Redesigning a nanobody against the UPF0235 protein M2A_0704

The target was M2A_0704, a UPF0235 protein from Tepidicaulis, and the sequence used may represent one domain of it. The site was centred on a beta strand and took in parts of the neighbouring strands, loops and helices. All structures and outcomes here were computed, so every gain or loss in binding is a prediction that no experiment has measured.

Target sequence: MSGGPEKAGEKGAGLRSHPEGLALTLKVVPGAKASRIDGWEEDADGSPLLRLRVSAAPEKGKANGAVLKLLAKSLGLPAGRLRVLSGQTGRTKVVLIEDAQRQEGGALTARLEAAARKK

Starting nanobody: QVQLQESGGGLVQAGGSLRLSCAASGISISDRALAWYRQTPGKQRERIAIIDAVGMTDYVDSVKGRFTISRDDAKNTMYLQMNSLIPEDTAVYYCNLIYDTGKKGELFWGRGTQVTVSS

Backbone model:
Amino acid sequence: MSGGPEKAGEKGAGLRSHPEGLALTLKVVPGAKASRIDGWEEDADGSPLLRLRVSAAPEKGKANGAVLKLLAKSLGLPAGRLRVLSGQTGRTKVVLIEDAQRQEGGALTARLEAAARKK
Amino acid sequence: QVQLQESGGGLVQAGGSLRLSCAASGISISDRALAWYRQTPGKQRERIAIIDAVGMTDYVDSVKGRFTISRDDAKNTMYLQMNSLIPEDTAVYYCNLIYDTGKKGELFWGRGTQVTVSS
């Protein structure tokens, strides 16, 4: 647990409050040569998306499992803490980090950004 | 307007079964995570079962193996099959979508349905 040196939640921060934890929106690129977190980008409304790629085949079930494994590893959390709330058409997914408190948002964001830098 | 209406509760002897239903209106359940919660007096609601947007399920330990969450997207309805009921399952049961717009998370509560398990 940490407050972090910078608060997430200003422009560009991608973890948002949810009654059940913290949520984020992913943009998923399946069928890549290697799985990695690419980093944050924004949609047309300026809302943050975490772009990531996975080596699993494009089938939703396979890509979804690989996405959760990568995300869990990058966050340092058990995969069982992650839920896909919406699988919307295309490659956008909304994911809940269960039981994550607002105070954890900065540390979790920092972990995702560190993961993006390593690849 | 989003509304969720639970039904199927009642009084049942220990060892019995019930099937709860949740009809949704004002929103499609298709491609969304669905969950069942329960609440006993003086305690907070507990999520006991979830089926995520791609069909993967999870349950709290106290109901695993006895309860089954399912969905019928064509009827915009979700279900909870409850087998091998015990008095500790007595509670008001609520369904929910674990909703998130991509920008904001919300939970929409109905009135719930009472389940009472007698010894």

Numbering is sequential along each chain and follows no antibody scheme. Each design was made from the best one so far, the template, and compared with it. In the starting model, the nanobody's A33 in CDR1 and A53 in CDR2 made main-chain hydrogen bonds to target L85 and V84. CDR3 lay against the target loop from R16 to E20, and framework R47 formed salt bridges with target E20 and E98.

The first design combined I50Q in CDR2 with L107E in CDR3. I50 had rested against target R83, and L107 against target P19 and E20. The pair was predicted to weaken binding greatly, and no reliable complex emerged. Making two hydrophobic contacts polar may have been costly, although this design could not separate the two effects.

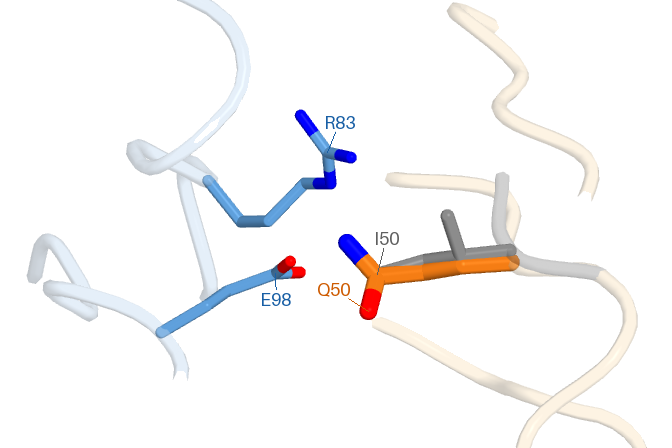
I50Q is placed on the template's pose near target R83 and E98, with the old side chain gray, the new one orange and target residues blue. Here and below, any dashes link polar atoms that lie close in one sampled model; a bond that most other predictions lack is treated as absent in the text.

Next came G102R and K103H in CDR3. The backbone of G102 had hydrogen-bonded to target R16, while K103 had formed a salt bridge with target D45. This design underperformed badly in silico and could not be positioned with confidence. Plausibly, the new arginine was repelled by target R16, and a mostly neutral histidine was a poor partner for the aspartate.

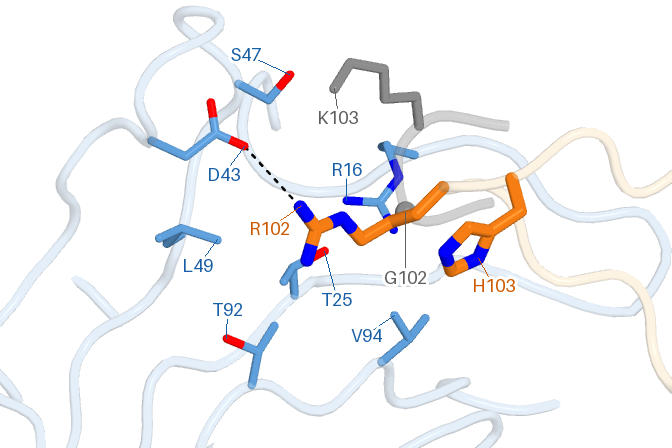
G102R and K103H are shown with target residues including R16, D43 and V94.

The third design carried D58L, Y99T and D100Y. D58 had paired with target R83, the backbone of Y99 had bonded to target H18, and D100 had paired with target R16 while touching H18 and V94. Together the changes were predicted to impair binding severely. There was no dependable structure to inspect, but removing two acidic partners of target arginines was a possible cause.

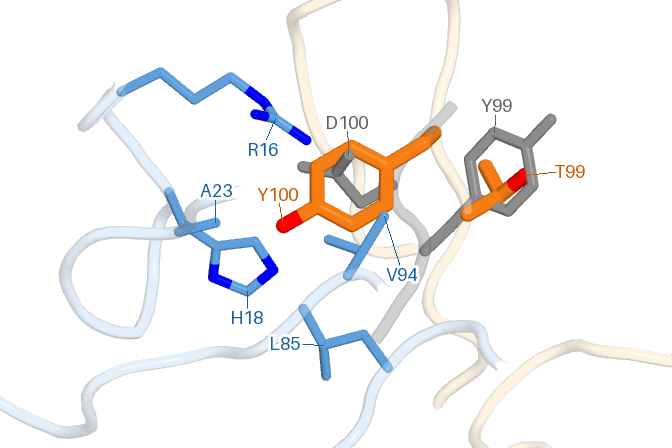
D100Y and Y99T are shown near target R16, H18 and V94.

I50G and G102S then altered the side chain lying on target R83 and the glycine bonded to target R16. Predicted binding fell sharply, leaving the binding mode uncertain. Glycine at 50 offered no side chain for packing, and serine at 102 may have restricted the shape of the loop.

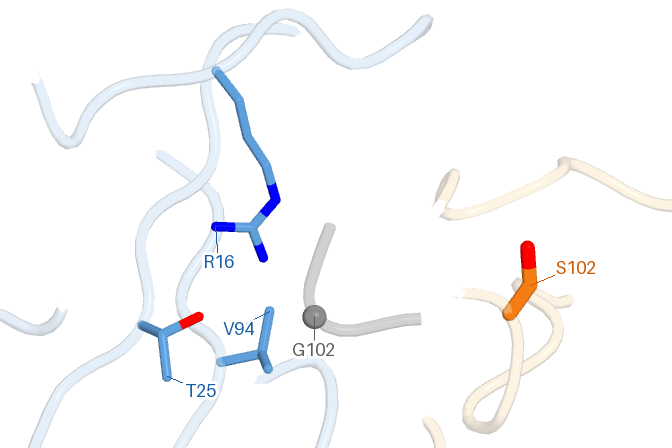
G102S is placed on the template's pose beside target R16, T25 and V94.

The fifth design introduced D58E, D100S and L107I, at positions that had contacted target R83, R16 and the P19–E20 pair, respectively. It was predicted to diminish binding greatly and gave no trustworthy pose. D100S, which removed a salt-bridging charge, was the natural suspect, though the two conservative changes could also have disturbed the fit.

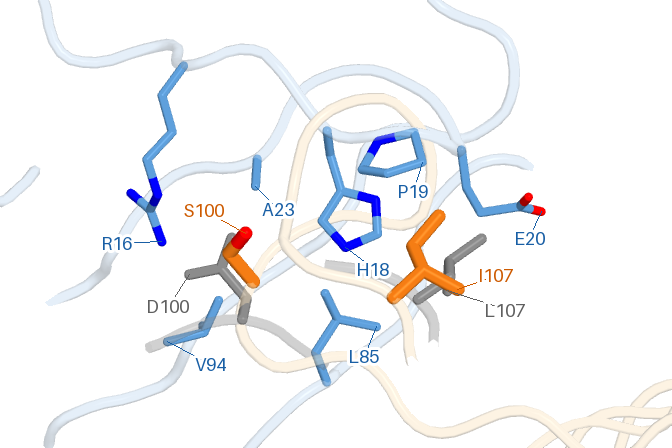
D100S and L107I are placed on the template's pose near target R16, H18, P19 and E20.

D58S and L107D replaced the acid paired with target R83 and the leucine lying on target P19 and E20. The design fell far short of the template in silico, with no well-defined complex. Losing a salt bridge while bringing a negative charge near target E20 may have been more than the starting interface could absorb.

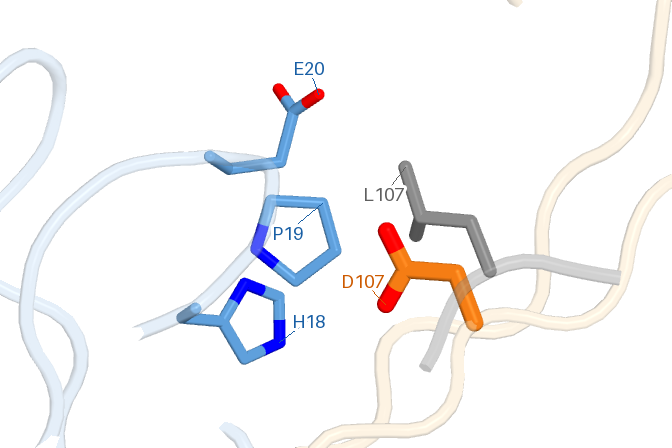
L107D is placed on the template's pose beside target H18, P19 and E20.

The seventh design made the changes A33Q, I50R and D52Y, where the old residues had leaned on target L85, R83 and V84, respectively. It was predicted to weaken binding drastically, and its placement was unresolved. Three larger side chains probably crowded the target strand, and R50 would also have faced the like charge of target R83.

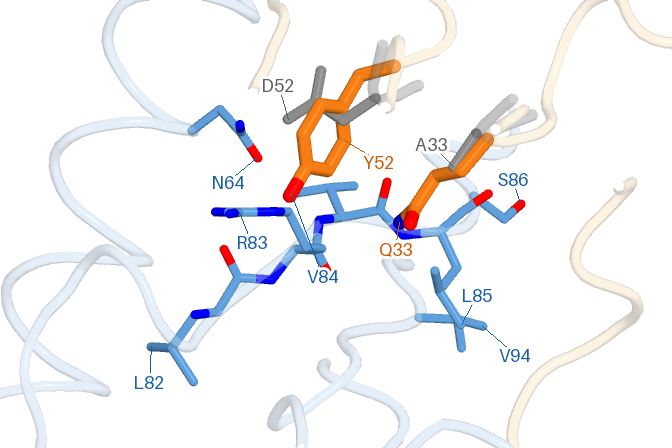
D52Y and A33Q are placed on the template's pose along target R83, V84 and L85.

Still on the starting sequence, the eighth design combined S28T, V54I and G105F. S28 had made no lasting contact, V54 had touched target N64, and G105 had only grazed target S17, H18 and P19. This combination was predicted to strengthen binding, and it became the template.

In the new model, F105 spread across target R16, S17, H18, A23, L85 and V94, while I54 reached target V84 and Q88 as well as N64. Nanobody D52 gained a hydrogen bond to the backbone of target V84, and nanobody I98 shifted from target L85 to H18 and P19. The links from R47 to target E20 and from Y99 to target H18 were lost. Better filling of the surface at 54 and 105 seemed the likely benefit, though neither change was tested alone.

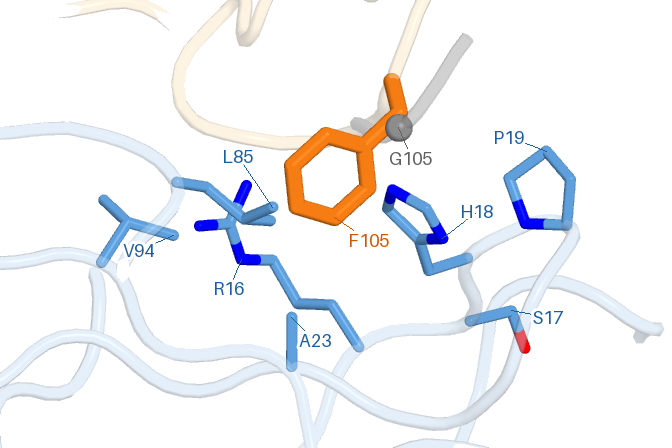
G105F is shown among target R16, S17, H18, A23, L85 and V94.

D52S and D58S followed, replacing the CDR2 aspartates that had bonded to the backbone of target V84 and paired with target R83. They were predicted to impair binding heavily, and no convincing arrangement was found. Serine is shorter and uncharged, so it may have failed to preserve one or both interactions.

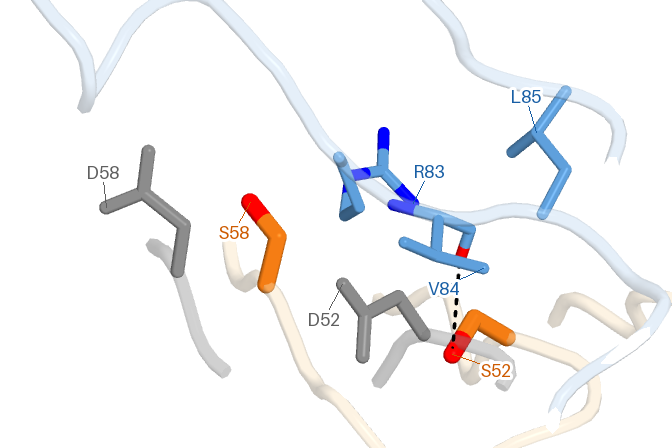
D52S and D58S are shown beside target R83, V84 and L85.

The tenth design put two tyrosines into CDR2, G55Y and D58Y. G55 had lacked a consistent partner, and D58 had held the salt bridge to target R83. The design outperformed the template in silico, and both changes were carried forward. Y58 lay against target R83, while Y55 just brushed target Q88. An aromatic ring can pack well on arginine, which may have compensated for the lost charge, but the contacts did not reveal which change supplied the gain.

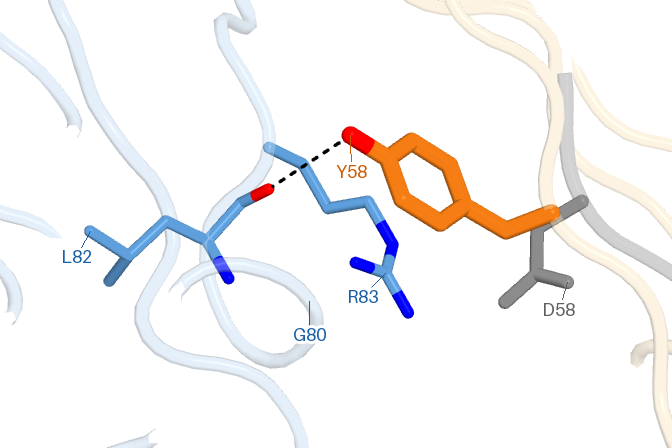
D58Y is shown with target G80, L82 and R83.

S30F in CDR1 and Y99K in CDR3 changed two residues that had no persistent contact in this template. The pair was predicted to boost binding and was kept in the next template. F30 lightly touched target Q88, K99 found no stable partner, and the backbone of nanobody A53 gained a hydrogen bond to target Q88. The loops may have settled more favorably, but these small differences did not clearly explain the result.

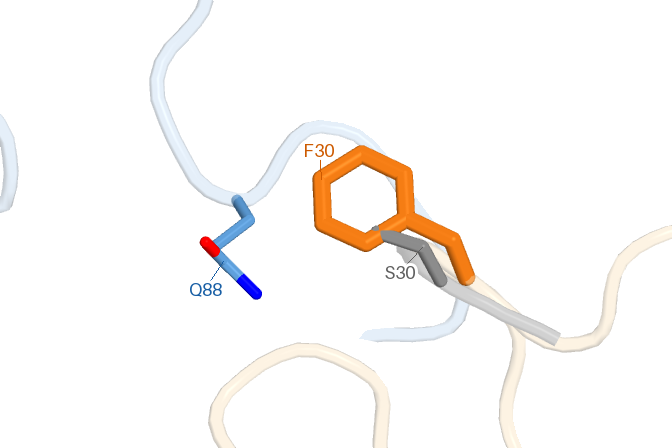
S30F is shown near target Q88.

The twelfth design paired D52S with I54L. D52 had packed against target V84 and bonded to its backbone, and I54 had contacted target N64, V84 and Q88. Modelled binding dropped steeply, and the complex could not be reliably placed. Both designs containing D52S had now fared very poorly, suggesting that the aspartate's hydrogen bond mattered. Leucine's different branching could also have spoiled the fit at 54.

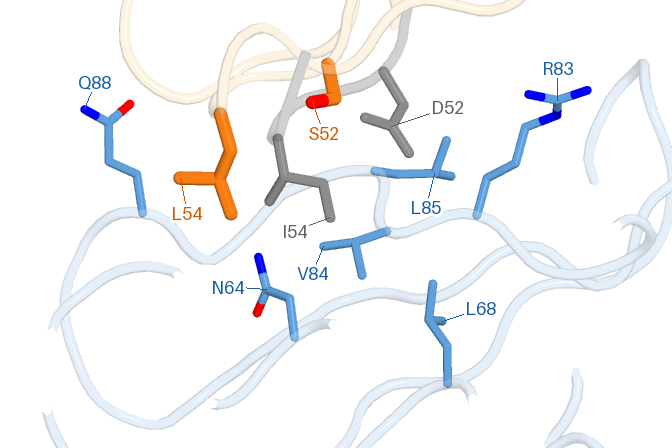
I54L and D52S are shown with target N64, V84 and Q88.

R32Y and Y58S came next. R32 had made only glancing contact with target L85, whereas Y58 had rested on target R83. The changes were predicted to diminish binding. Y32 stayed at the margin of target L85, S58 hydrogen-bonded to target R83, and nanobody D52 also came against that arginine. The salt bridge from R47 to target E20, present again in the template, was lost. Serine may have been a poor substitute for the ring's broad contact, though a cost from R32Y could not be excluded.

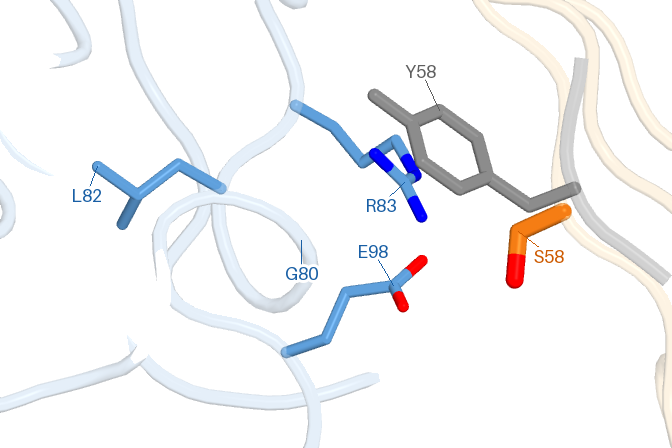
Y58S is shown near target G80, L82, R83 and E98.

The fourteenth design carried F30S and L107E. F30 had skimmed target Q88, and L107 had sat against target P19. Predicted binding was essentially unchanged, so the template stayed. E107 still lay on target P19, S30 had no regular contact, A53 lost its bond to target Q88, and I98 picked up target H18. Apparently neither F30 nor that bond was essential. The tolerance of L107E also cast suspicion on I50Q in the first design, although the template had changed since then.

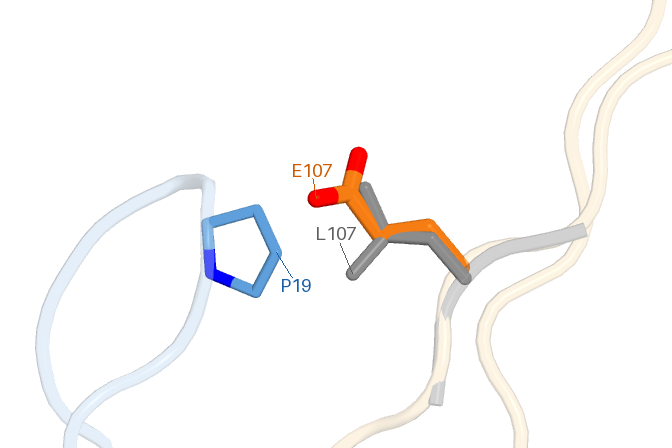
L107E is shown beside target P19.

Y58D and L107N then replaced the residues lying on target R83 and P19. This design performed about as well as the template in silico and was not adopted. D58 recovered its salt bridge with target R83, while N107 kept only a faint contact with target P19. Charge pairing and aromatic packing thus seemed comparably useful at 58, raising the possibility that G55Y had contributed to the tenth design's gain.

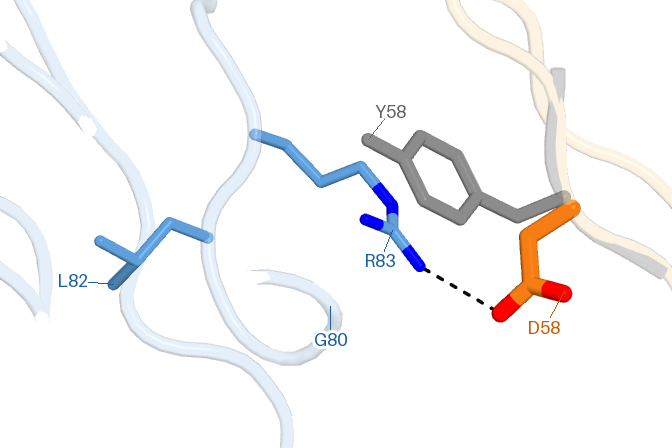
Y58D is shown with target G80, L82 and R83.

The sixteenth design combined Y58D with I54N, changing the ring on target R83 and the isoleucine among target N64, V84 and Q88. It was predicted to weaken binding greatly. N54 hydrogen-bonded to target N64 but no longer reached V84 or Q88. D58 paired with target R83 and I98 gained target H18, but D52 lost its hold on target V84 and A53 its bond to target Q88. Since Y58D had been tolerated in the preceding design, I54N was the probable cause. A new hydrogen bond apparently could not replace packing that also supported the rest of CDR2.

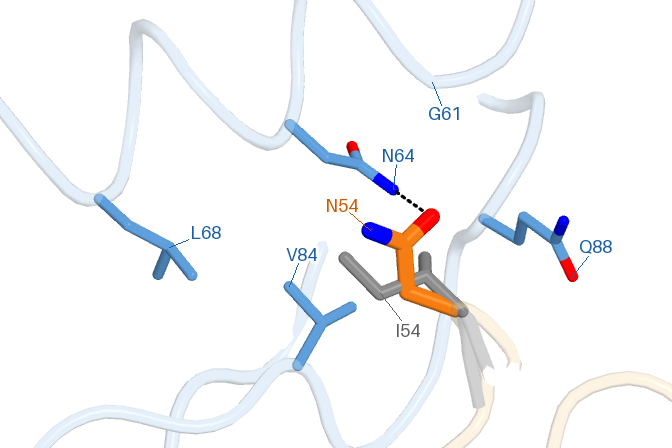
I54N is shown among target N64, L68, V84 and Q88.

Another design brought together I54D and F105G. I54 had nestled against target N64, V84 and Q88, and F105 had covered target R16, S17, H18, A23 and L85. It underperformed by a wide margin in silico and yielded no credible pose. The likely explanation was that two packing contacts were lost at once, with a charge introduced at one and the ring removed from the other.

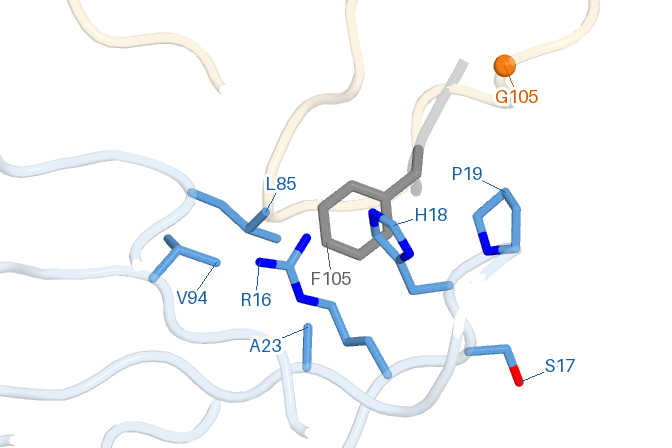
F105G is placed on the template's pose near target R16, H18, A23 and L85.

The best design overall was the eleventh, which carried S28T, S30F, V54I, G55Y, D58Y, Y99K and G105F. It was predicted to bind far better than the starting nanobody, and its interface was modelled with confidence.

Final nanobody: QVQLQESGGGLVQAGGSLRLSCAASGITIFDRALAWYRQTPGKQRERIAIIDAIYMTYYVDSVKGRFTISRDDAKNTMYLQMNSLIPEDTAVYYCNLIKDTGKKFELFWGRGTQVTVSS

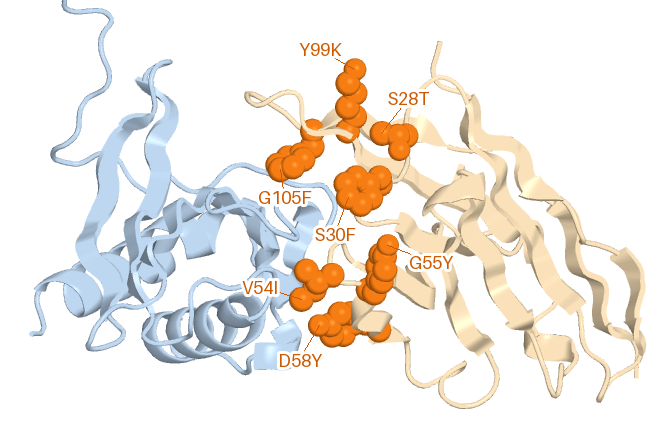
The whole final complex is shown with the target pale blue, the nanobody pale orange and the side chains that differ from the start as orange spheres.

Taken together, the predictions favored a binder that held closely to the target strand from R83 to S86. In the best model, A53 made a main-chain hydrogen bond with target V84, D52 bonded to the same residue's backbone, A33 lay on target L85, and I50 lay on target R83. Nanobody D31 extended this contact to the backbone of target G87 and Q88. Hydrophobic packing was favored on either side, with isoleucine at 54 against target N64, V84 and Q88, and phenylalanine at 105 between the target's R16–H18 stretch and L85.

Around that core, the favored design kept D100 opposite target R16 and R47 opposite target E20 and E98, with framework Y37 also bonding to E20. At binder position 58, either tyrosine or aspartate suited target R83, and positions 30 and 107 appeared forgiving once the rest of the interface had improved. Because changes always came in groups, the cautions remain inferences. The predictions argued against polar or charged residues at 54, serine at 52, replacing I50 or D100, disturbing G102, removing the ring at 105, and crowding the target strand with larger side chains.